# Nanobody substitutions against a polymerase nucleotidyl transferase domain-containing protein

The target is a polymerase nucleotidyl transferase domain-containing protein from unclassified Methanosarcinales.

Target sequence, possibly a single domain: MGKERSKLIKSLKEFKDIICQKYDIKEVILFGSQVSGTADEESDVDLIVVGDEFKDKSPLKRPFELYLEWTMDYPVDFLCYTPEEFEEKRNEISIVRHAIHEGIAI

Starting nanobody, numbered sequentially: QVQLVESGGGLVQAGDSLRLSCAASGRILRTIFTAWFRQAPGKEREFVAAILEEYGPLYYADSVRGRFTISKDNAKNTVNLRMNSLKSEDTAIYYCAAKMIVIDEVTGRRVLKEYWGQGTQVTVSS

Computed backbone of the complex, before any changes:
């Protein structure tokens, strides 16, 4: 269990390094079942991704480049925010606020 | 098990139009995106256009925006690239690529995999 999550976190750090090198990305936060201890190896990966890369992009268009860079077998979902949107969501009762408290910054 | 097959390439004159098609076969649970890439001789492969999901947003490289249109043909179950106002710089091998959720036959689990076609040549003469 700890070895499985440690391998995932190592792979996610490599992913973050790639996308930060290519795109204007500031933060990546793992949240959801992979963090809560309810996940198994089959569980999806849930990520919040924050960066100026998403400025002037509609929310539906934001994840595409991230999917291009994603090489892992895990099905993944991306929640993509600008830094300004992320700060806004942090100050609300929201999934982002829960992710900050319970998630793992990559 | 999943295969992507491109068709519609050929030799055309500058200013002409051409339509490429990408057909996917195999057992596919969900398509995350289908995209076109191209590679000219001596250059790195570059992104051309993509469609997210079946009805999602469309993406284009700046070099083709306004000239190329990506679309899904539900009747034929293909993703098409209509290329208008072709230029000699559009000469390349065009590849269809997709990220899809499939069932891993060994484990029975849902997995996200990337597939590529073998490519189709587009040559634009002046």
């Amino acid at each position: 269990m700890g070895k499985e999550r440690s391998k995932l976190i190592k792979s996610l750090k490599e992913f973050k390094d790639i996308i930060c090198q290519k795109y204007d990305i500031k933060e990546v936060i793992l949240f959801g079942s992979q963090v809560s201890g309810t996940a198994d190896e089959e569980s999806d990966v849930d990520l919040i991704v924050v960066g100026d890369e998403f400025k002037d992009k509609s929310p539906l268009k934001r994840p595409f480049e991230l999917y291009l860079e994603w090489t892992m077998d895990y099905p993944v979902d991306f929640l993509c925010y600008t830094p300004e949107e992320f700060e806004e969501k942090r100050n609300e009762i929201s999934i982002v606020r829960h992710a900050i408290h319970e998630g793992i910054a990559i | 098990q999943v295969q992507l097959v491109e068709s519609g390439g050929g030799l055309v004159q500058a200013g002409d139009s051409l339509r490429l098609s990408c057909a996917a076969s195999g057992r596919i649970l969900r398509t995350i995106f289908t995209a076109w890439f191209r590679q000219a001789p001596g250059k790195e492969r570059e992104f051309v256009a993509a469609i997210l999901e079946e009805y999602g947003p469309l993406y284009y490289a700046d070099s083709v925006r306004g000239r190329f249109t990506i679309s899904k043909d539900n009747a034929k179950n293909t993703v098409n690239l209509r290329m208008n106002s072709l230029k000699s710089e559009d000469t390349a091998i065009y590849y269809c690529a997709a990220k899809m959720i499939v069932i891993d036959e060994v484990t029975g689990r849902r997995v996200l995999k990337e597939y590529w076609g073998q490519g189709t040549q587009v040559t634009v003469s002046s």

None of these binders has been made or assayed, so all structures and outcomes are computed predictions.

## Mutant 1

Problem: What does R30→E/K113→R do to the starting nanobody?

Solution: The mutant is predicted to bind better and becomes the parent. Neither position, in CDR1 and CDR3 respectively, steadily touches the target before or after. Binder R109 gains packing against target E41, but the contacts do not reveal which substitution helps.

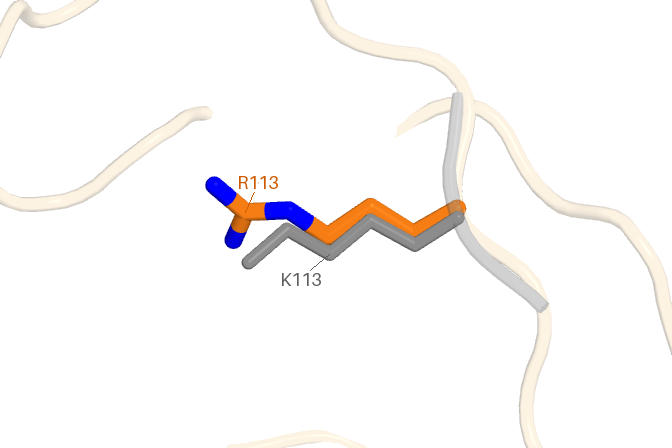
K113→R, with the old side chain gray and the new one orange; target residues, otherwise blue, are too distant to appear. Throughout, dashed lines are the polar contacts of just the one model drawn; the discussion ignores those that don't recur across predictions.

## Mutant 2

Problem: How does R110→H in CDR3 affect the complex?

Solution: It is predicted to destabilize the complex severely. The parent's arginine forms a salt bridge with target D44, while the mutant cannot be placed reliably. Histidine, shorter and mostly uncharged, probably cannot maintain that pairing.

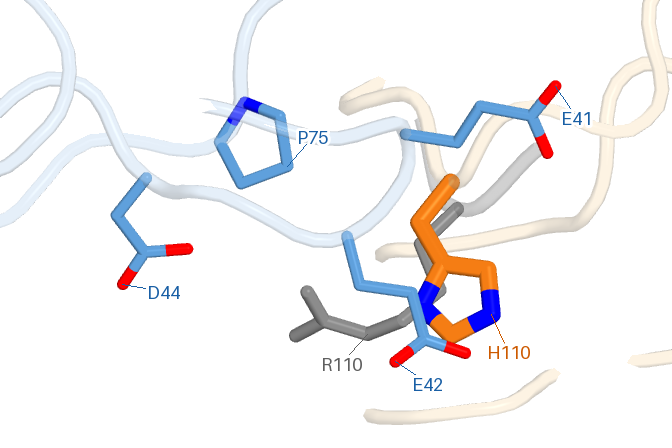
R110→H beside target E41, E42, D44 and P75.

## Mutant 3

Problem: What follows from F33→T in CDR1?

Solution: The mutant is predicted to bind far worse. Binder F33 lies against target F64, Y67 and L68, and with threonine no convincing binding mode emerges. A small polar side chain seems unable to cover this hydrophobic helix face.

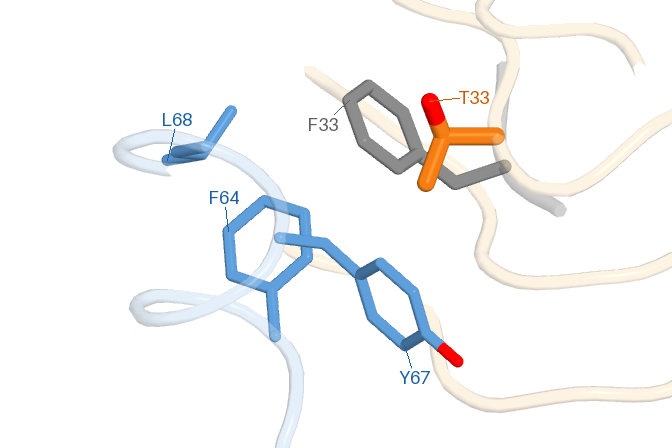
F33→T with target F64, Y67 and L68.

## Mutant 4

Problem: How does L112→Q in CDR3 compare with the parent?

Solution: It is predicted to be tolerated, with no clear gain, and is not kept. Like leucine, glutamine rests on target P75 and makes a backbone-to-backbone hydrogen bond with target D73. It adds a hydrogen bond to the target's V76 backbone, and binder I101 gains packing on P75. The cost of burying a polar amide may offset these additions.

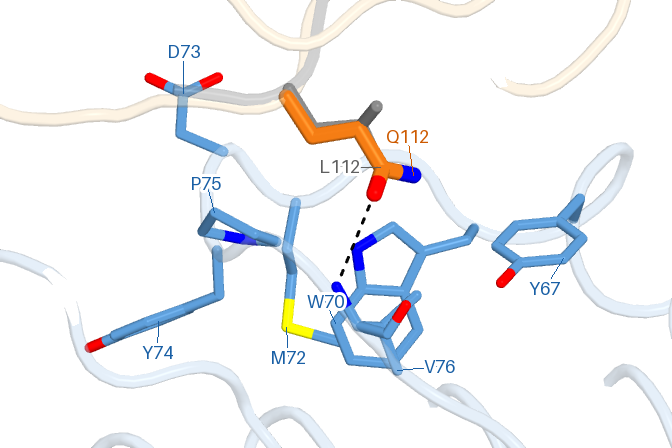
L112→Q among target Y67, W70 and M72 through V76.

## Mutant 5

Problem: What is the effect of L58→D/K99→M?

Solution: The pair is predicted to be highly damaging, leaving the binder's placement uncertain. In the parent, CDR2's L58 only grazes target K61, whereas CDR3's K99 packs against target Y67 and hydrogen-bonds to the backbone of Y67 and W70. Methionine cannot donate those bonds, a plausible cause, though the new aspartate may also contribute.

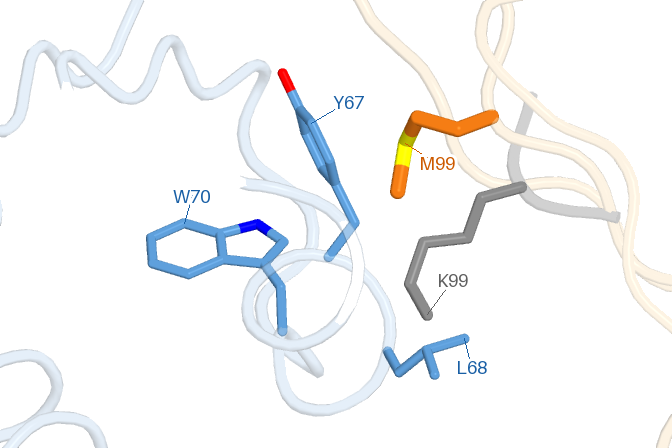
K99→M near target Y67, L68 and W70.

## Mutant 6

Problem: How does the binder fare with L58→I/I101→V?

Solution: It underperforms badly in silico, with no dependable pose. The parent's L58 and I101 merely brush target K61 and P75, respectively. Such light contacts do not explain so large a loss from two conservative substitutions.

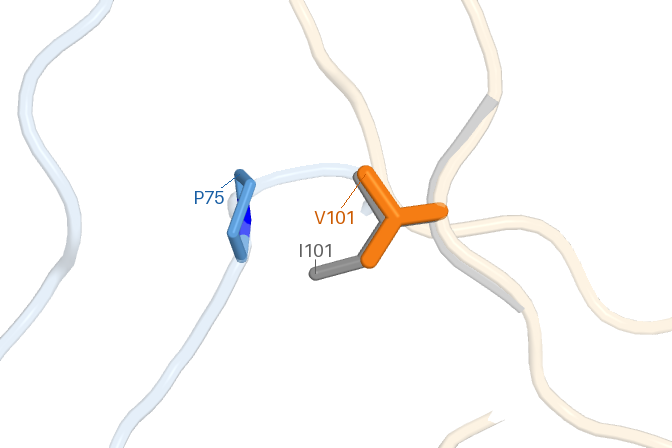
I101→V near target P75, with the mutant overlaid on the parent's pose.

## Mutant 7

Problem: What happens with R109→N in CDR3?

Solution: Predicted binding is much worse. The parent's arginine lies against target E41, and the mutant has no reliable orientation. Asparagine may lack both the reach and the positive charge that suit this acidic loop.

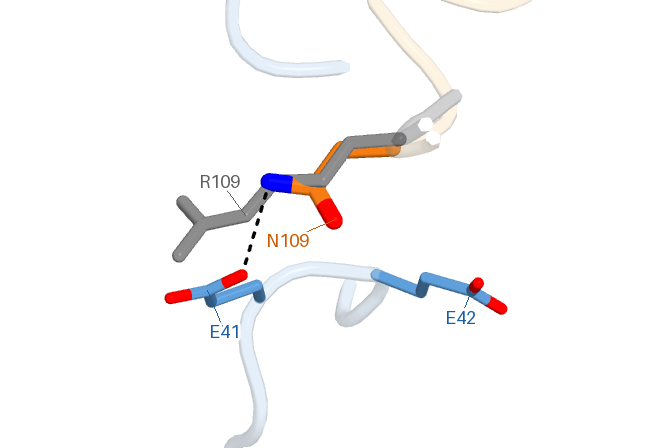
R109→N beside target E41 and E42.

## Mutant 8

Problem: Does I101→M in CDR3 change predicted binding?

Solution: Yes, the mutant is predicted to bind far worse. Methionine packs against target P75, which isoleucine hardly reaches, so the contacts leave the loss unexplained. An added contact need not mean a better design.

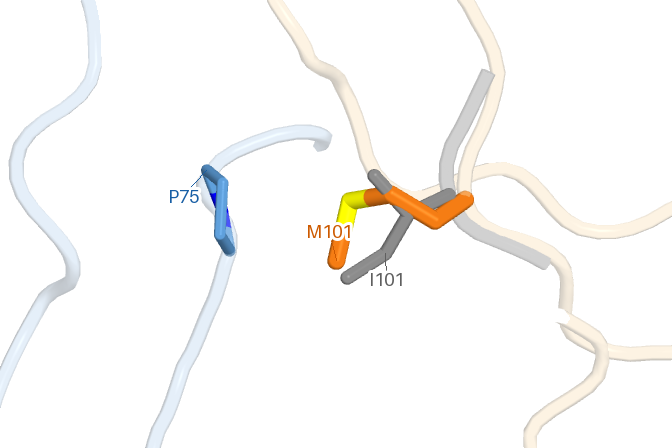
I101→M next to target P75.

## Mutant 9

Problem: Where does R109→Q stand relative to the parent?

Solution: It underperforms in silico, though less than asparagine does. Glutamine preserves the packing on target E41, and binder R110 gains packing on target E42 and a hydrogen bond to its backbone. Length may recover part of arginine's role, with the missing charge accounting for the remaining loss.

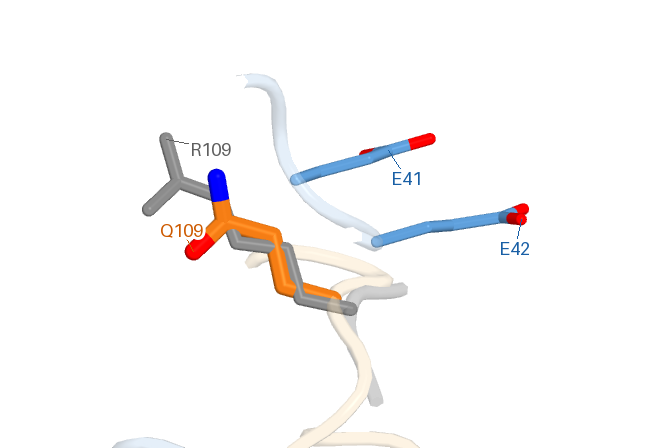
R109→Q beside target E41 and E42.

## Mutant 10

Problem: What does L52→V/R109→L do to the complex?

Solution: Strong destabilization is predicted, and no trustworthy pose is found. In the parent, L52 in CDR2 contacts target F64, and R109 contacts target E41. Valine may fall short of the ring, and leucine offers the acidic loop no charge, but their effects cannot be separated.

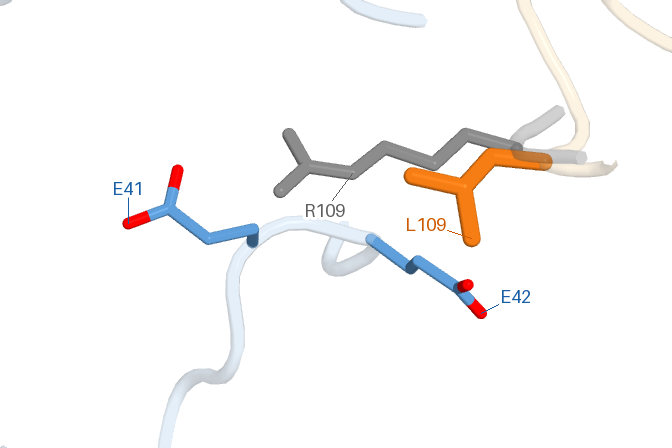
R109→L near target E41 and E42, with the mutant overlaid on the parent's pose.

## Mutant 11

Problem: How does P57→A in CDR2 fare?

Solution: It is predicted to be advantageous, and this mutant becomes the parent. Proline touches target L60 and K61, while alanine retains only L60. The contacts alone do not explain the gain; removing proline's backbone constraint may let the loop settle more comfortably.

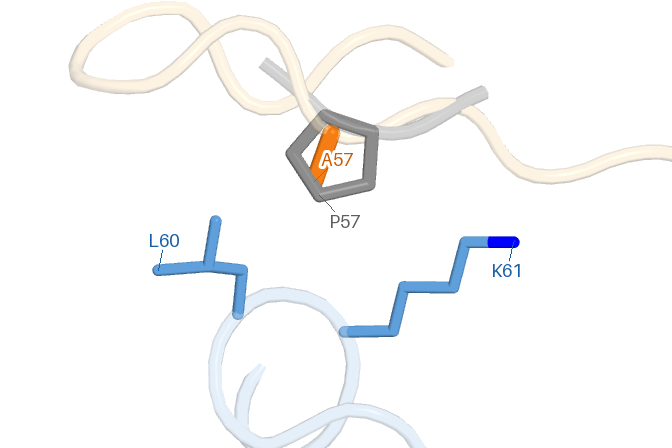
P57→A with target L60 and K61.

## Mutant 12

Problem: What results from E54→R in CDR2?

Solution: The substitution is predicted to stabilize the complex and is carried forward. Glutamate has no lasting contact, whereas arginine forms a salt bridge with target D77 and hydrogen-bonds to target Y67 and the V76 backbone. Reversing the charge probably suits this acidic neighborhood.

Nearby, binder Y55 gains packing on target P63 and a hydrogen bond to Y67. Binder L52 now meets target K61, while binder L58 loses a backbone hydrogen bond to that lysine.

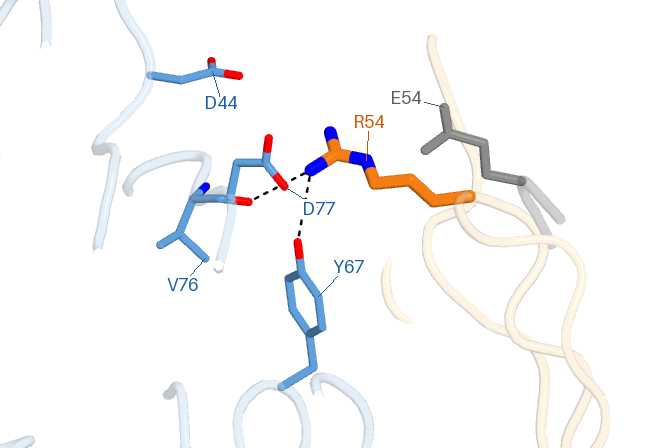
E54→R among target D44, Y67, V76 and D77.

## Mutant 13

Problem: How does R54→S/L112→A compare with the parent?

Solution: It is predicted to bind far worse, and its position on the target is unresolved. Serine cannot reproduce binder R54's salt bridge to target D77, and alanine removes most of the leucine that covers target Y67 and P75. Either truncation, or both, could be responsible.

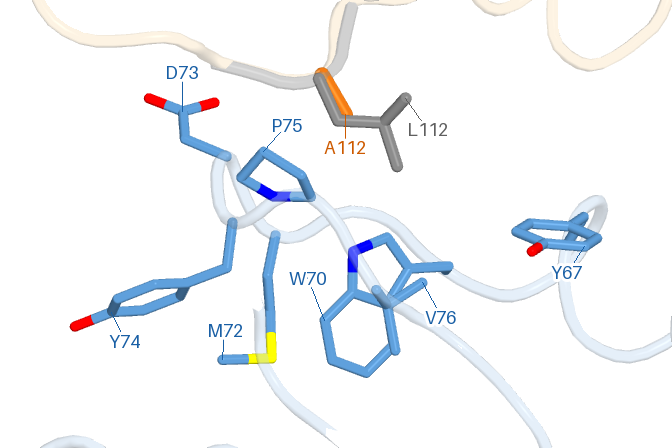
L112→A among target Y67, W70 and M72 through V76.

## Mutant 14

Problem: What is the consequence of A50→G in CDR2?

Solution: It is predicted to be damaging. Alanine's methyl group sits against target F64, which glycine scarcely touches. Binder L52 shifts from target K61 to P63 and Y67, and binder A57 picks up K61, but binder Y55 loses its hold on Y67. Lost packing and a looser backbone are plausible causes.

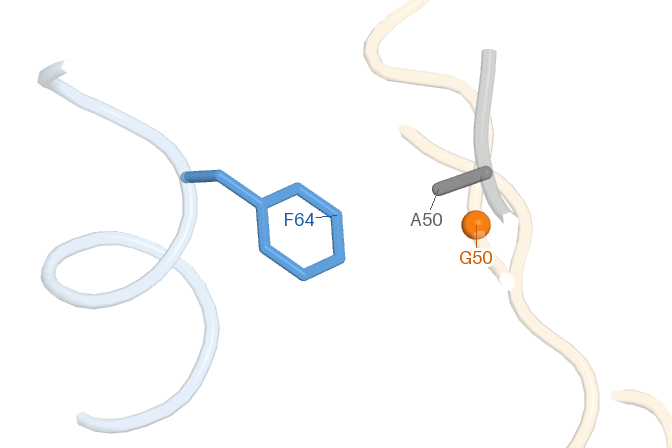
A50→G next to target F64.

## Mutant 15

Problem: What does R54→M do to the parent?

Solution: The mutant is predicted to bind worse. Methionine makes no steady contact, giving up arginine's bonds to target Y67, V76 and D77. Binder L52 also loses target K61 and F64, and binder Y55 loses target P63. Length alone appears insufficient without charge and hydrogen-bond donors.

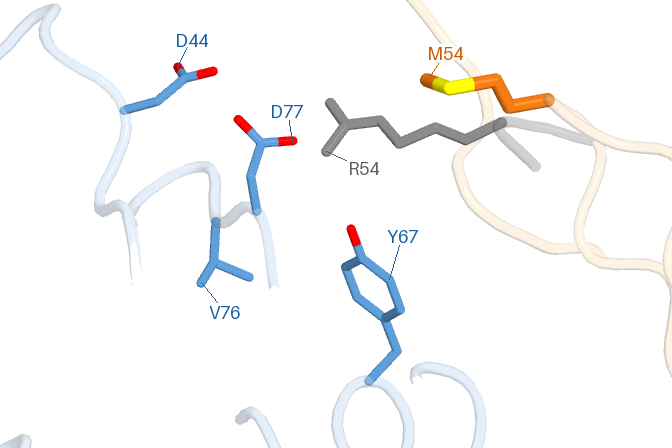
R54→M among target D44, Y67, V76 and D77.

## Mutant 16

Problem: How does the design respond to Y55→G in CDR2?

Solution: It underperforms in silico. Tyrosine packs against target L60, P63 and Y67 and hydrogen-bonds to Y67 and D77; glycine only skims L60. Binder L112 gains packing on target D73, but binder L52, R54 and Y59 lose contacts with target K61, V76 and E65, respectively. The ring probably supports its neighbors as well as covering the helix.

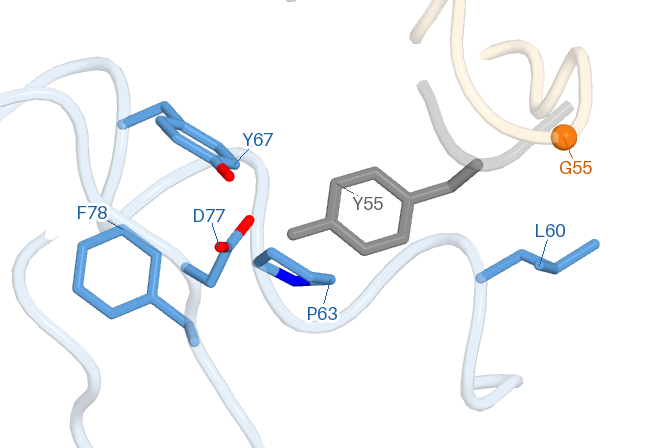
Y55→G with target L60, P63, Y67, D77 and F78.

## What the target wants

The best design is mutant 12, which carries R30→E/E54→R/P57→A/K113→R. It is predicted to bind far better than the starting nanobody, with a confidently modelled interface.

Final sequence: QVQLVESGGGLVQAGDSLRLSCAASGRILETIFTAWFRQAPGKEREFVAAILERYGALYYADSVRGRFTISKDNAKNTVNLRMNSLKSEDTAIYYCAAKMIVIDEVTGRRVLREYWGQGTQVTVSS

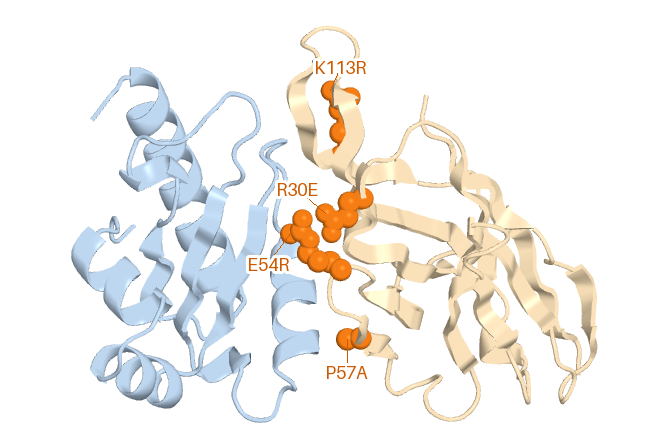
The final complex, with the target pale blue, the binder pale orange and the substituted side chains as orange spheres.

The predictions favor hydrophobic cover over the target's helix around F64 and Y67. The binder supplies aromatic rings at F33 and Y55 and a methyl group at A50, alongside I32, F47, L52 and Y59. Alanine is preferred to proline at binder position 57.

Around this patch, the predictions favor arginine at binder positions 54, 109 and 110, facing target D77, E41 and D44, respectively. Binder K99 donates hydrogen bonds to the target backbone, although its contribution is never isolated. Binder position 112 accepts leucine or glutamine against target P75.

The models argue against shortening or neutralizing those arginines, removing the rings at binder positions 33 and 55, and placing glycine at 50 or methionine at 101.